The target was an RNA polymerase sigma-70 region 4 domain-containing protein from Flavobacteriales.

Target sequence: MKEKLIMDAVDVHAVTHYSIGHCRRILRKIKSLKSKLKHQKVTVEEVSEYLGISSEQIRNVLQKTG

Starting nanobody, numbered sequentially along the chain: QVQLQESGGGLVQPGGSLRLSCAASGFTLDDYPMSWVRQAPGEGREWVSSILPHGDITYYADSVKGRFTIARDNVKNTLYLLMDSLKSDDTAVYYCARTSYSGGGVSKSWGQGTQVTVSS

Predicted structure:
């Protein structure tokens, strides 16, 4: 089974139940805090750090449907 | 000034229950992701549970799921961890943590911790 490495707004929504717009703002904030360029992607680990939720738990939530 | 103060720990028998409290000052709990983290003797810190701002979305480590409940009281600005069905493996110092964001990145603020000891 392949581990999820990168998260988009739909993935953040699945974990948080926040609106997609809010999830996009979270991803933009993470990129800003990490000094990422717009094309660079956000990792599960970076979302984990931002939300204070373990990477394992994030992956568990995302994996439950696949 | 940001301060977190944990309390409510103690000595209990296996199967017992405790309620931990984390009084916060200098910030509003509901504006930040809040977590409980524990550290057993000779071990690193282990994430236990988190609660997200602006809602009741909660997360638990598999080792405590179904036994522990994280809760937030925004009026008292206090975070709680309700622990039921305690086991010897739950023996640790429990810390309340706030995740914060600054121009330099993501950081955590910690309290002093409260000792939970589960022994026969």

All structures were computed, and every effect on binding was judged from a model's assessment of the interface rather than measured.

The first step, Y59H in the binder's CDR2, raised predicted affinity sharply over the starting design. Tyrosine had hydrogen-bonded to the backbone of target V15 and rested against V15, I53 and Q57. Histidine preserved all of this and added a hydrogen bond to Q57, suggesting that the smaller ring placed a polar nitrogen within reach of the glutamine. This variant became the template, the design on which further mutations were made.

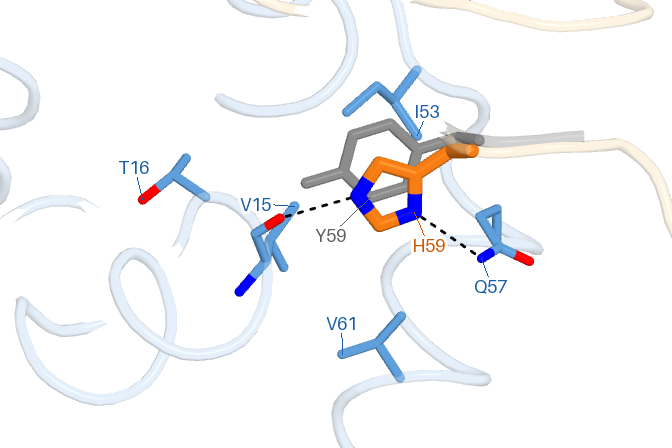
Y59H beside target V15, I53 and Q57, with the old side chain in gray, the new one in orange and target residues in blue. In every panel, a dashed line is a polar contact in that particular model; the text goes by what most predictions agree on, which may be fewer bonds.

T99I, in CDR3, was predicted to impair binding severely and was discarded. Threonine had only grazed target E49, Y50 and G52, yet with isoleucine the model could not place the nanobody reliably. The site may have had little tolerance for a larger side chain or for loss of the hydroxyl.

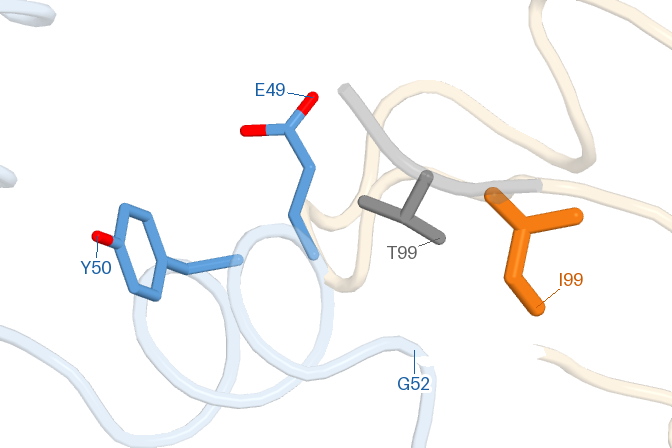
T99I laid onto the template's pose, near target E49, Y50 and G52.

With G105F, also in CDR3, the nanobody was much less likely to bind, by the model, so glycine stayed. Phenylalanine brushed target L33 as lightly as glycine had, while binder H59 lost its hydrogen bond to target Q57. The ring thus bought no real packing, and the loop may have needed the backbone freedom of glycine.

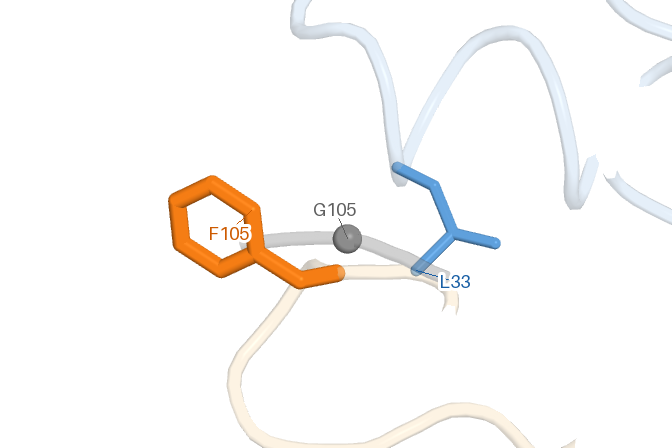
G105F and target L33.

Shortening a CDR2 side chain through I57V was predicted to be beneficial, and the mutation entered the template. Both residues lay against target T16 and H17, so the contacts did not explain the gain. Valine possibly filled the same space more comfortably with one carbon fewer.

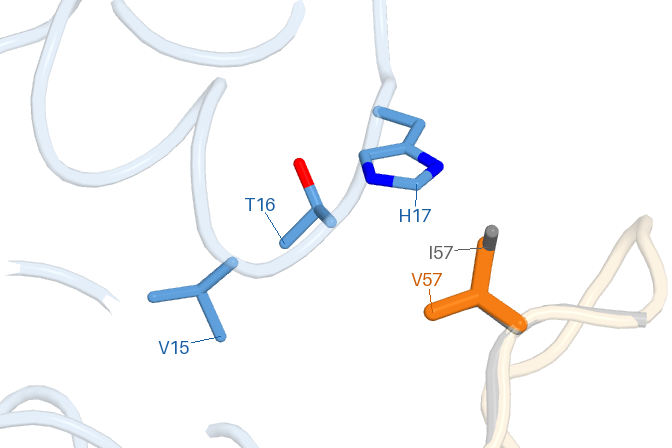
I57V next to target T16 and H17.

Predicted affinity fell steeply with P33F in CDR1, which was not kept. Proline had sat against target L51, whereas phenylalanine also reached Y18 and Y50. At the same time, binder L52 exchanged its contact with target I53 for one with Y18. The bulky ring may have disturbed neighbouring packing, or the loop may have depended on proline's rigidity.

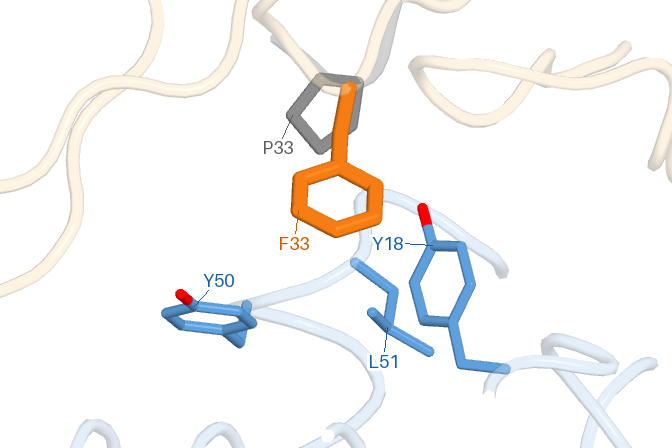
P33F among target Y18, Y50 and L51.

The CDR1 mutation S35N was predicted to be strongly deleterious and was set aside. Serine had formed a hydrogen bond with the backbone of target G52, which asparagine merely leaned against, and the bond between binder D62 and target N60 also disappeared. Although polar, the amide was probably too long to reproduce the geometry of the hydroxyl.

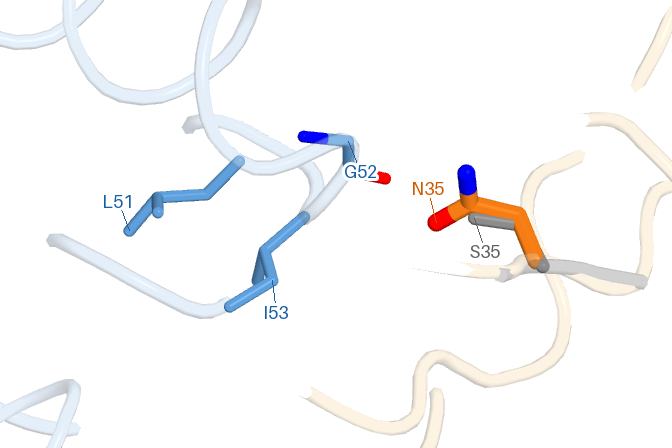
S35N facing target L51, G52 and I53.

Y101V, in CDR3, was predicted to be neutral, and the template retained tyrosine. Valine gave up the hydrogen bond to the backbone of target Y50 but still contacted both L33 and Y50. This suggested that nonpolar packing mattered more here than the bond did.

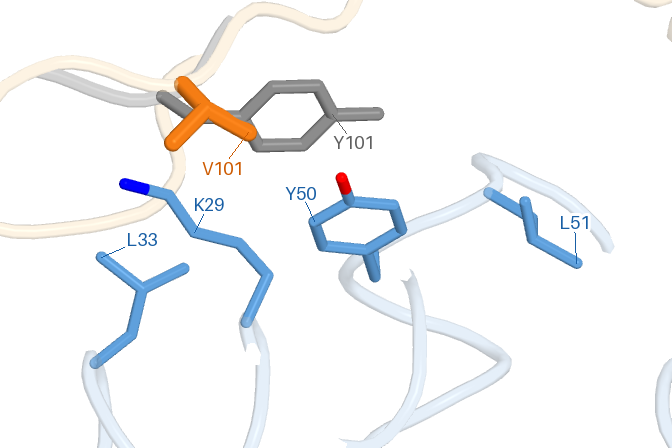
Y101V with target L33 and Y50.

The reversion H59Y made binding far less likely in the model, and histidine was retained. No dependable pose emerged for the variant, so its contacts could not be compared with histidine's hydrogen bonds to target V15 and Q57. The direction of the effect agreed with the first step.

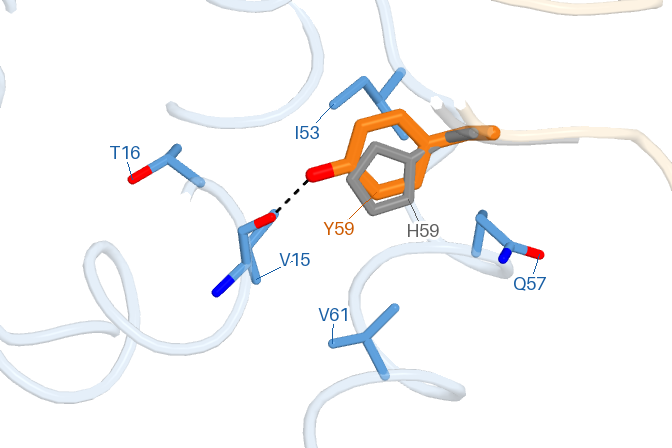
H59Y near target V15, I53 and Q57.

Introducing a charge into CDR3 with T99E caused a large fall in predicted affinity, leaving the template unchanged. The model again found no convincing arrangement of the complex. Repulsion from target E49 could have contributed, but because uncharged isoleucine had also fared badly, a need for a small side chain was the simpler inference.

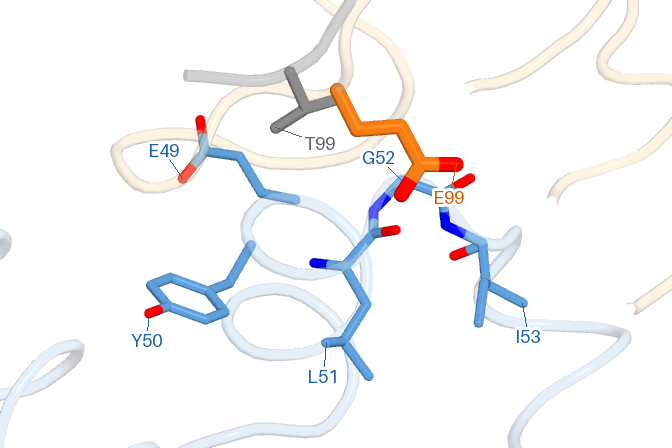
T99E superimposed on the template's pose, beside target E49, Y50 and G52.

V106Y, further along CDR3, was predicted to impair binding greatly and was dropped. Tyrosine maintained valine's contact with target E49 and even added a hydrogen bond to the backbone of E46. These contacts did not account for the loss, although the aromatic ring may have been too bulky for the site.

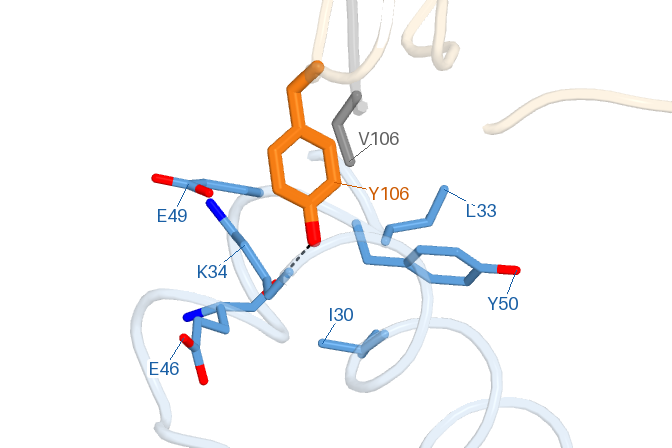
V106Y with target residues including E46 and E49.

In CDR2, S50I lowered predicted affinity markedly, so serine remained. Its hydrogen bond to the backbone of target G52 gave way to isoleucine packing against G52 and I53, and binder S35 lost its own bond to G52 as well. Nonpolar contact was apparently a poor substitute for hydroxyl groups that satisfied this stretch of backbone.

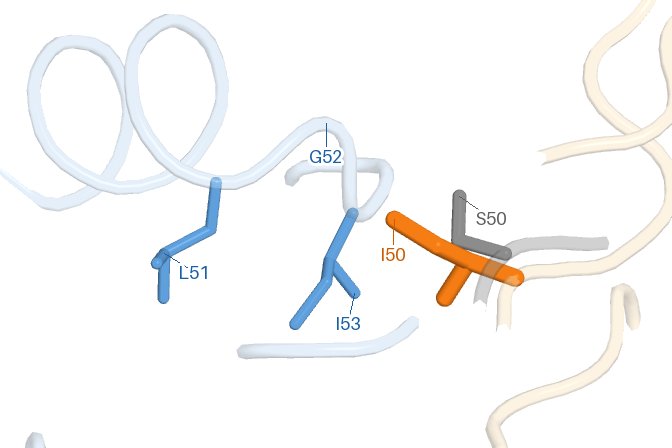
Binder S50I opposite target L51, G52 and I53.

The model rated V57Y less likely to bind than the template, and it was not adopted. Tyrosine extended valine's contacts with target T16 and H17 to V15 and hydrogen-bonded to H17. However, binder L52 traded target I53 for Y18, as it had with P33F, and this rearrangement may have outweighed the additions.

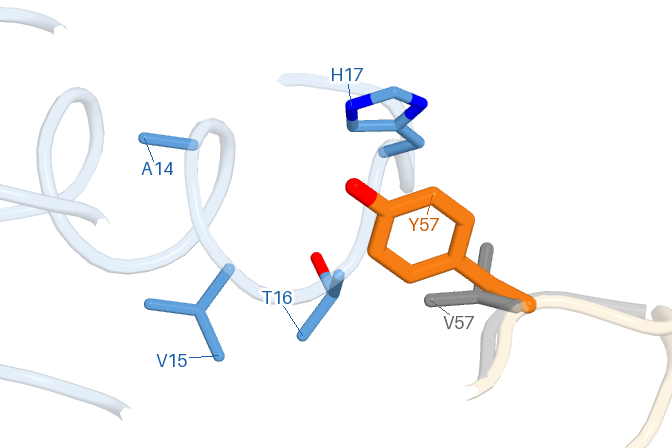
V57Y alongside target V15, T16 and H17.

For Y101N the prediction was strongly deleterious, and tyrosine was kept. The variant had no trustworthy pose, whereas tyrosine had lain against target L33 and Y50 and bonded to the Y50 backbone. Since valine had been tolerated, the likely problem was a polar amide on a hydrophobic patch, rather than loss of the ring itself.

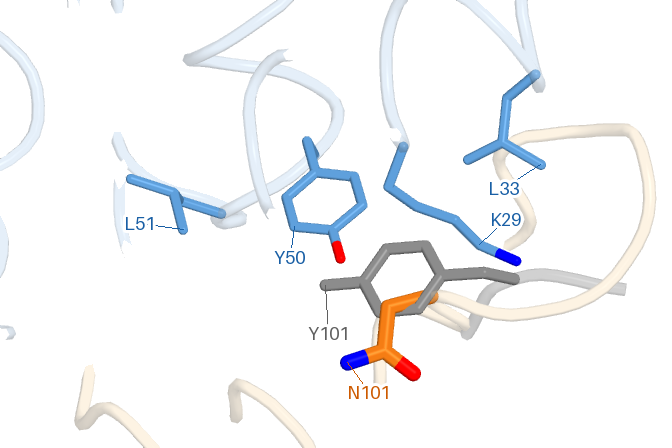
Y101N laid onto the template's pose, near target L33 and Y50.

Predicted affinity rose with V106I, which was carried into the template. Valine had been in close contact only with target E49, while isoleucine also reached L33 and Y50. One additional carbon seemed sufficient to join the hydrophobic patch already used by binder Y101, without the bulk of a ring.

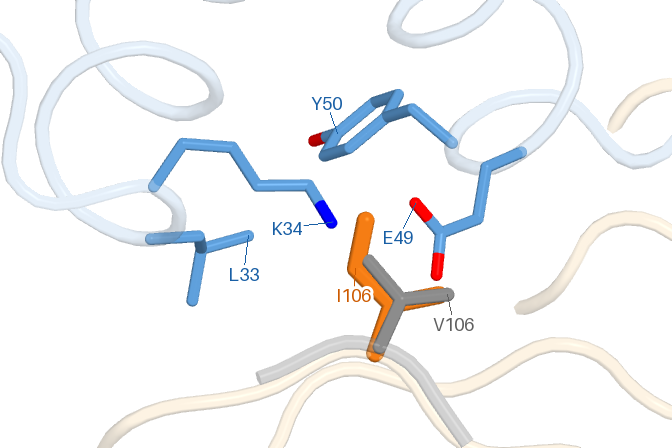
V106I beside target L33, E49 and Y50.

H59Y, repeated on this updated template, was predicted to impair binding severely and was rejected. This time tyrosine could be placed, and it kept the backbone bond to target V15 and the packing against V15 and I53, but it no longer engaged Q57. Binder L52 also lost contact with target I53, and binder V57 with target T16. Histidine therefore appeared to help seat the surrounding part of CDR2.

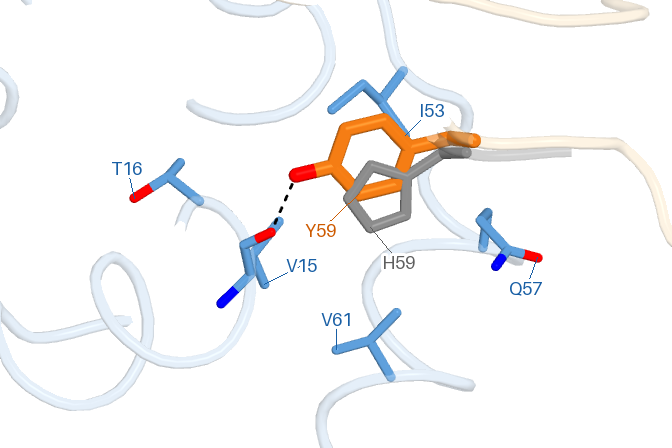
H59Y in the I106 background, with target V15, T16, I53 and Q57.

V57L left the nanobody much less likely to bind, according to the model, and valine stayed. Leucine touched the same target residues, T16 and H17, so the contacts offered no explanation. Taken with isoleucine and tyrosine, the result suggested a preference for a compact side chain branched close to the backbone.

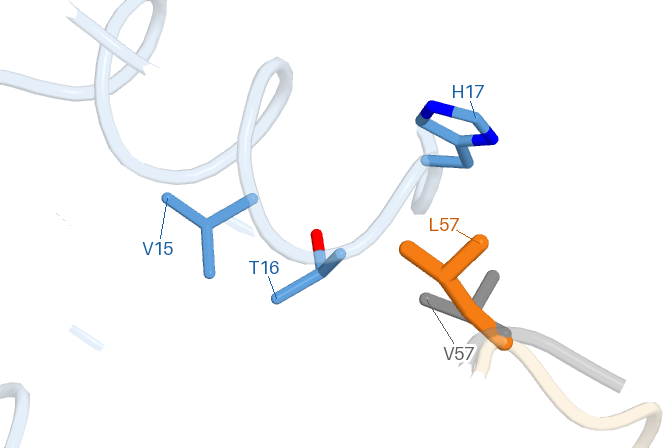
V57L next to target T16 and H17.

With I106K, predicted affinity dropped heavily, and the mutation was discarded. Lysine remained against target E49 without forming a salt bridge, and isoleucine's contacts with L33 and Y50 were lost. Binder Y101 gained packing and a hydrogen bond with target E49 but released the Y50 backbone. Despite the nearby acid, the position seemed better served by a hydrophobic residue.

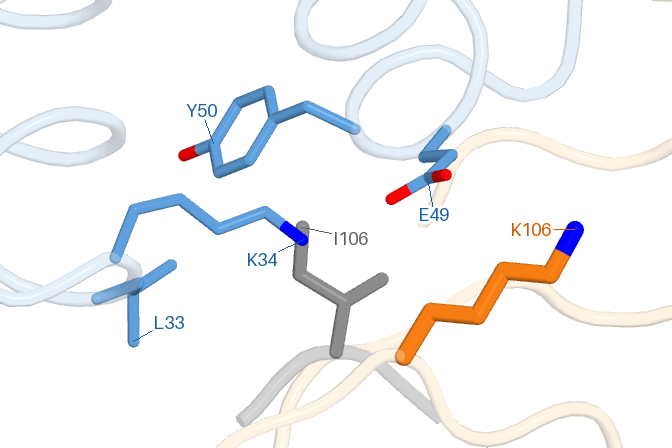
I106K among target L33, E49 and Y50.

The CDR2 mutation L52P was predicted to be highly deleterious and was not retained. Leucine had spanned target T16, L51 and I53, and with proline the model settled on no reliable complex. Proline probably both removed this packing and constrained the loop's backbone unfavourably.

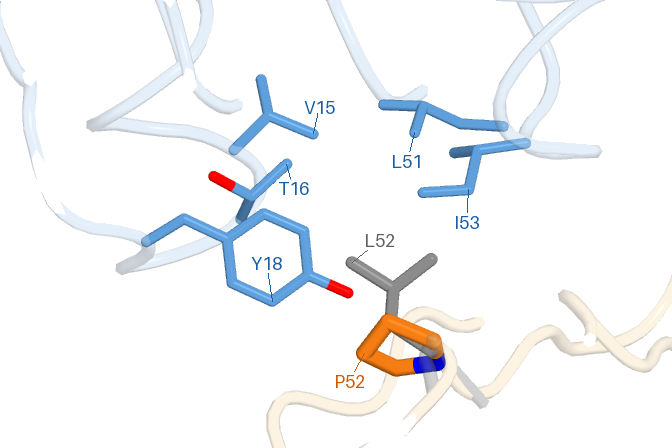
L52P superimposed on the template's pose, near target T16, L51 and I53.

The best design overall combined Y59H, I57V and V106I, and its predicted affinity was far above that of the starting nanobody.

Final sequence: QVQLQESGGGLVQPGGSLRLSCAASGFTLDDYPMSWVRQAPGEGREWVSSILPHGDVTHYADSVKGRFTIARDNVKNTLYLLMDSLKSDDTAVYYCARTSYSGGGISKSWGQGTQVTVSS

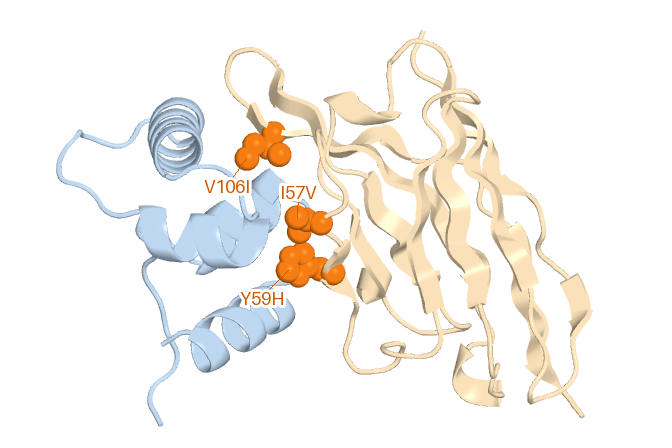
The whole final complex, with the target in pale blue, the binder in pale orange and side chains that differ from the start as orange spheres.

The predictions favoured a binder that met the target's exposed backbone with well-placed polar groups. Binder S35, W47 and S50 all hydrogen-bonded to target G52, and the small hydroxyls at 35 and 50 were strongly preferred to the replacements tried. Histidine was favoured at binder position 59, where it linked the backbone of target V15 with Q57. Further modelled hydrogen bonds, from binder P53, D62 and K65 to target Y18, N60 and Q57 respectively, were not probed by mutation, nor was W47.

Around these bonds, the model preferred closely fitting nonpolar side chains: proline at 33 against target L51, leucine at 52 across T16, L51 and I53, and valine at 57 against T16 and H17. The target patch formed by L33 and Y50 was best covered by isoleucine at 106 and accepted either tyrosine or valine at 101. The predictions argued against new aromatic rings at binder positions 33, 57, 105 and 106, leucine at 57, proline at 52, larger residues at 99, and an amide or a charge on that hydrophobic patch. Added contacts alone were a poor guide to predicted affinity, particularly when neighbouring residues lost theirs.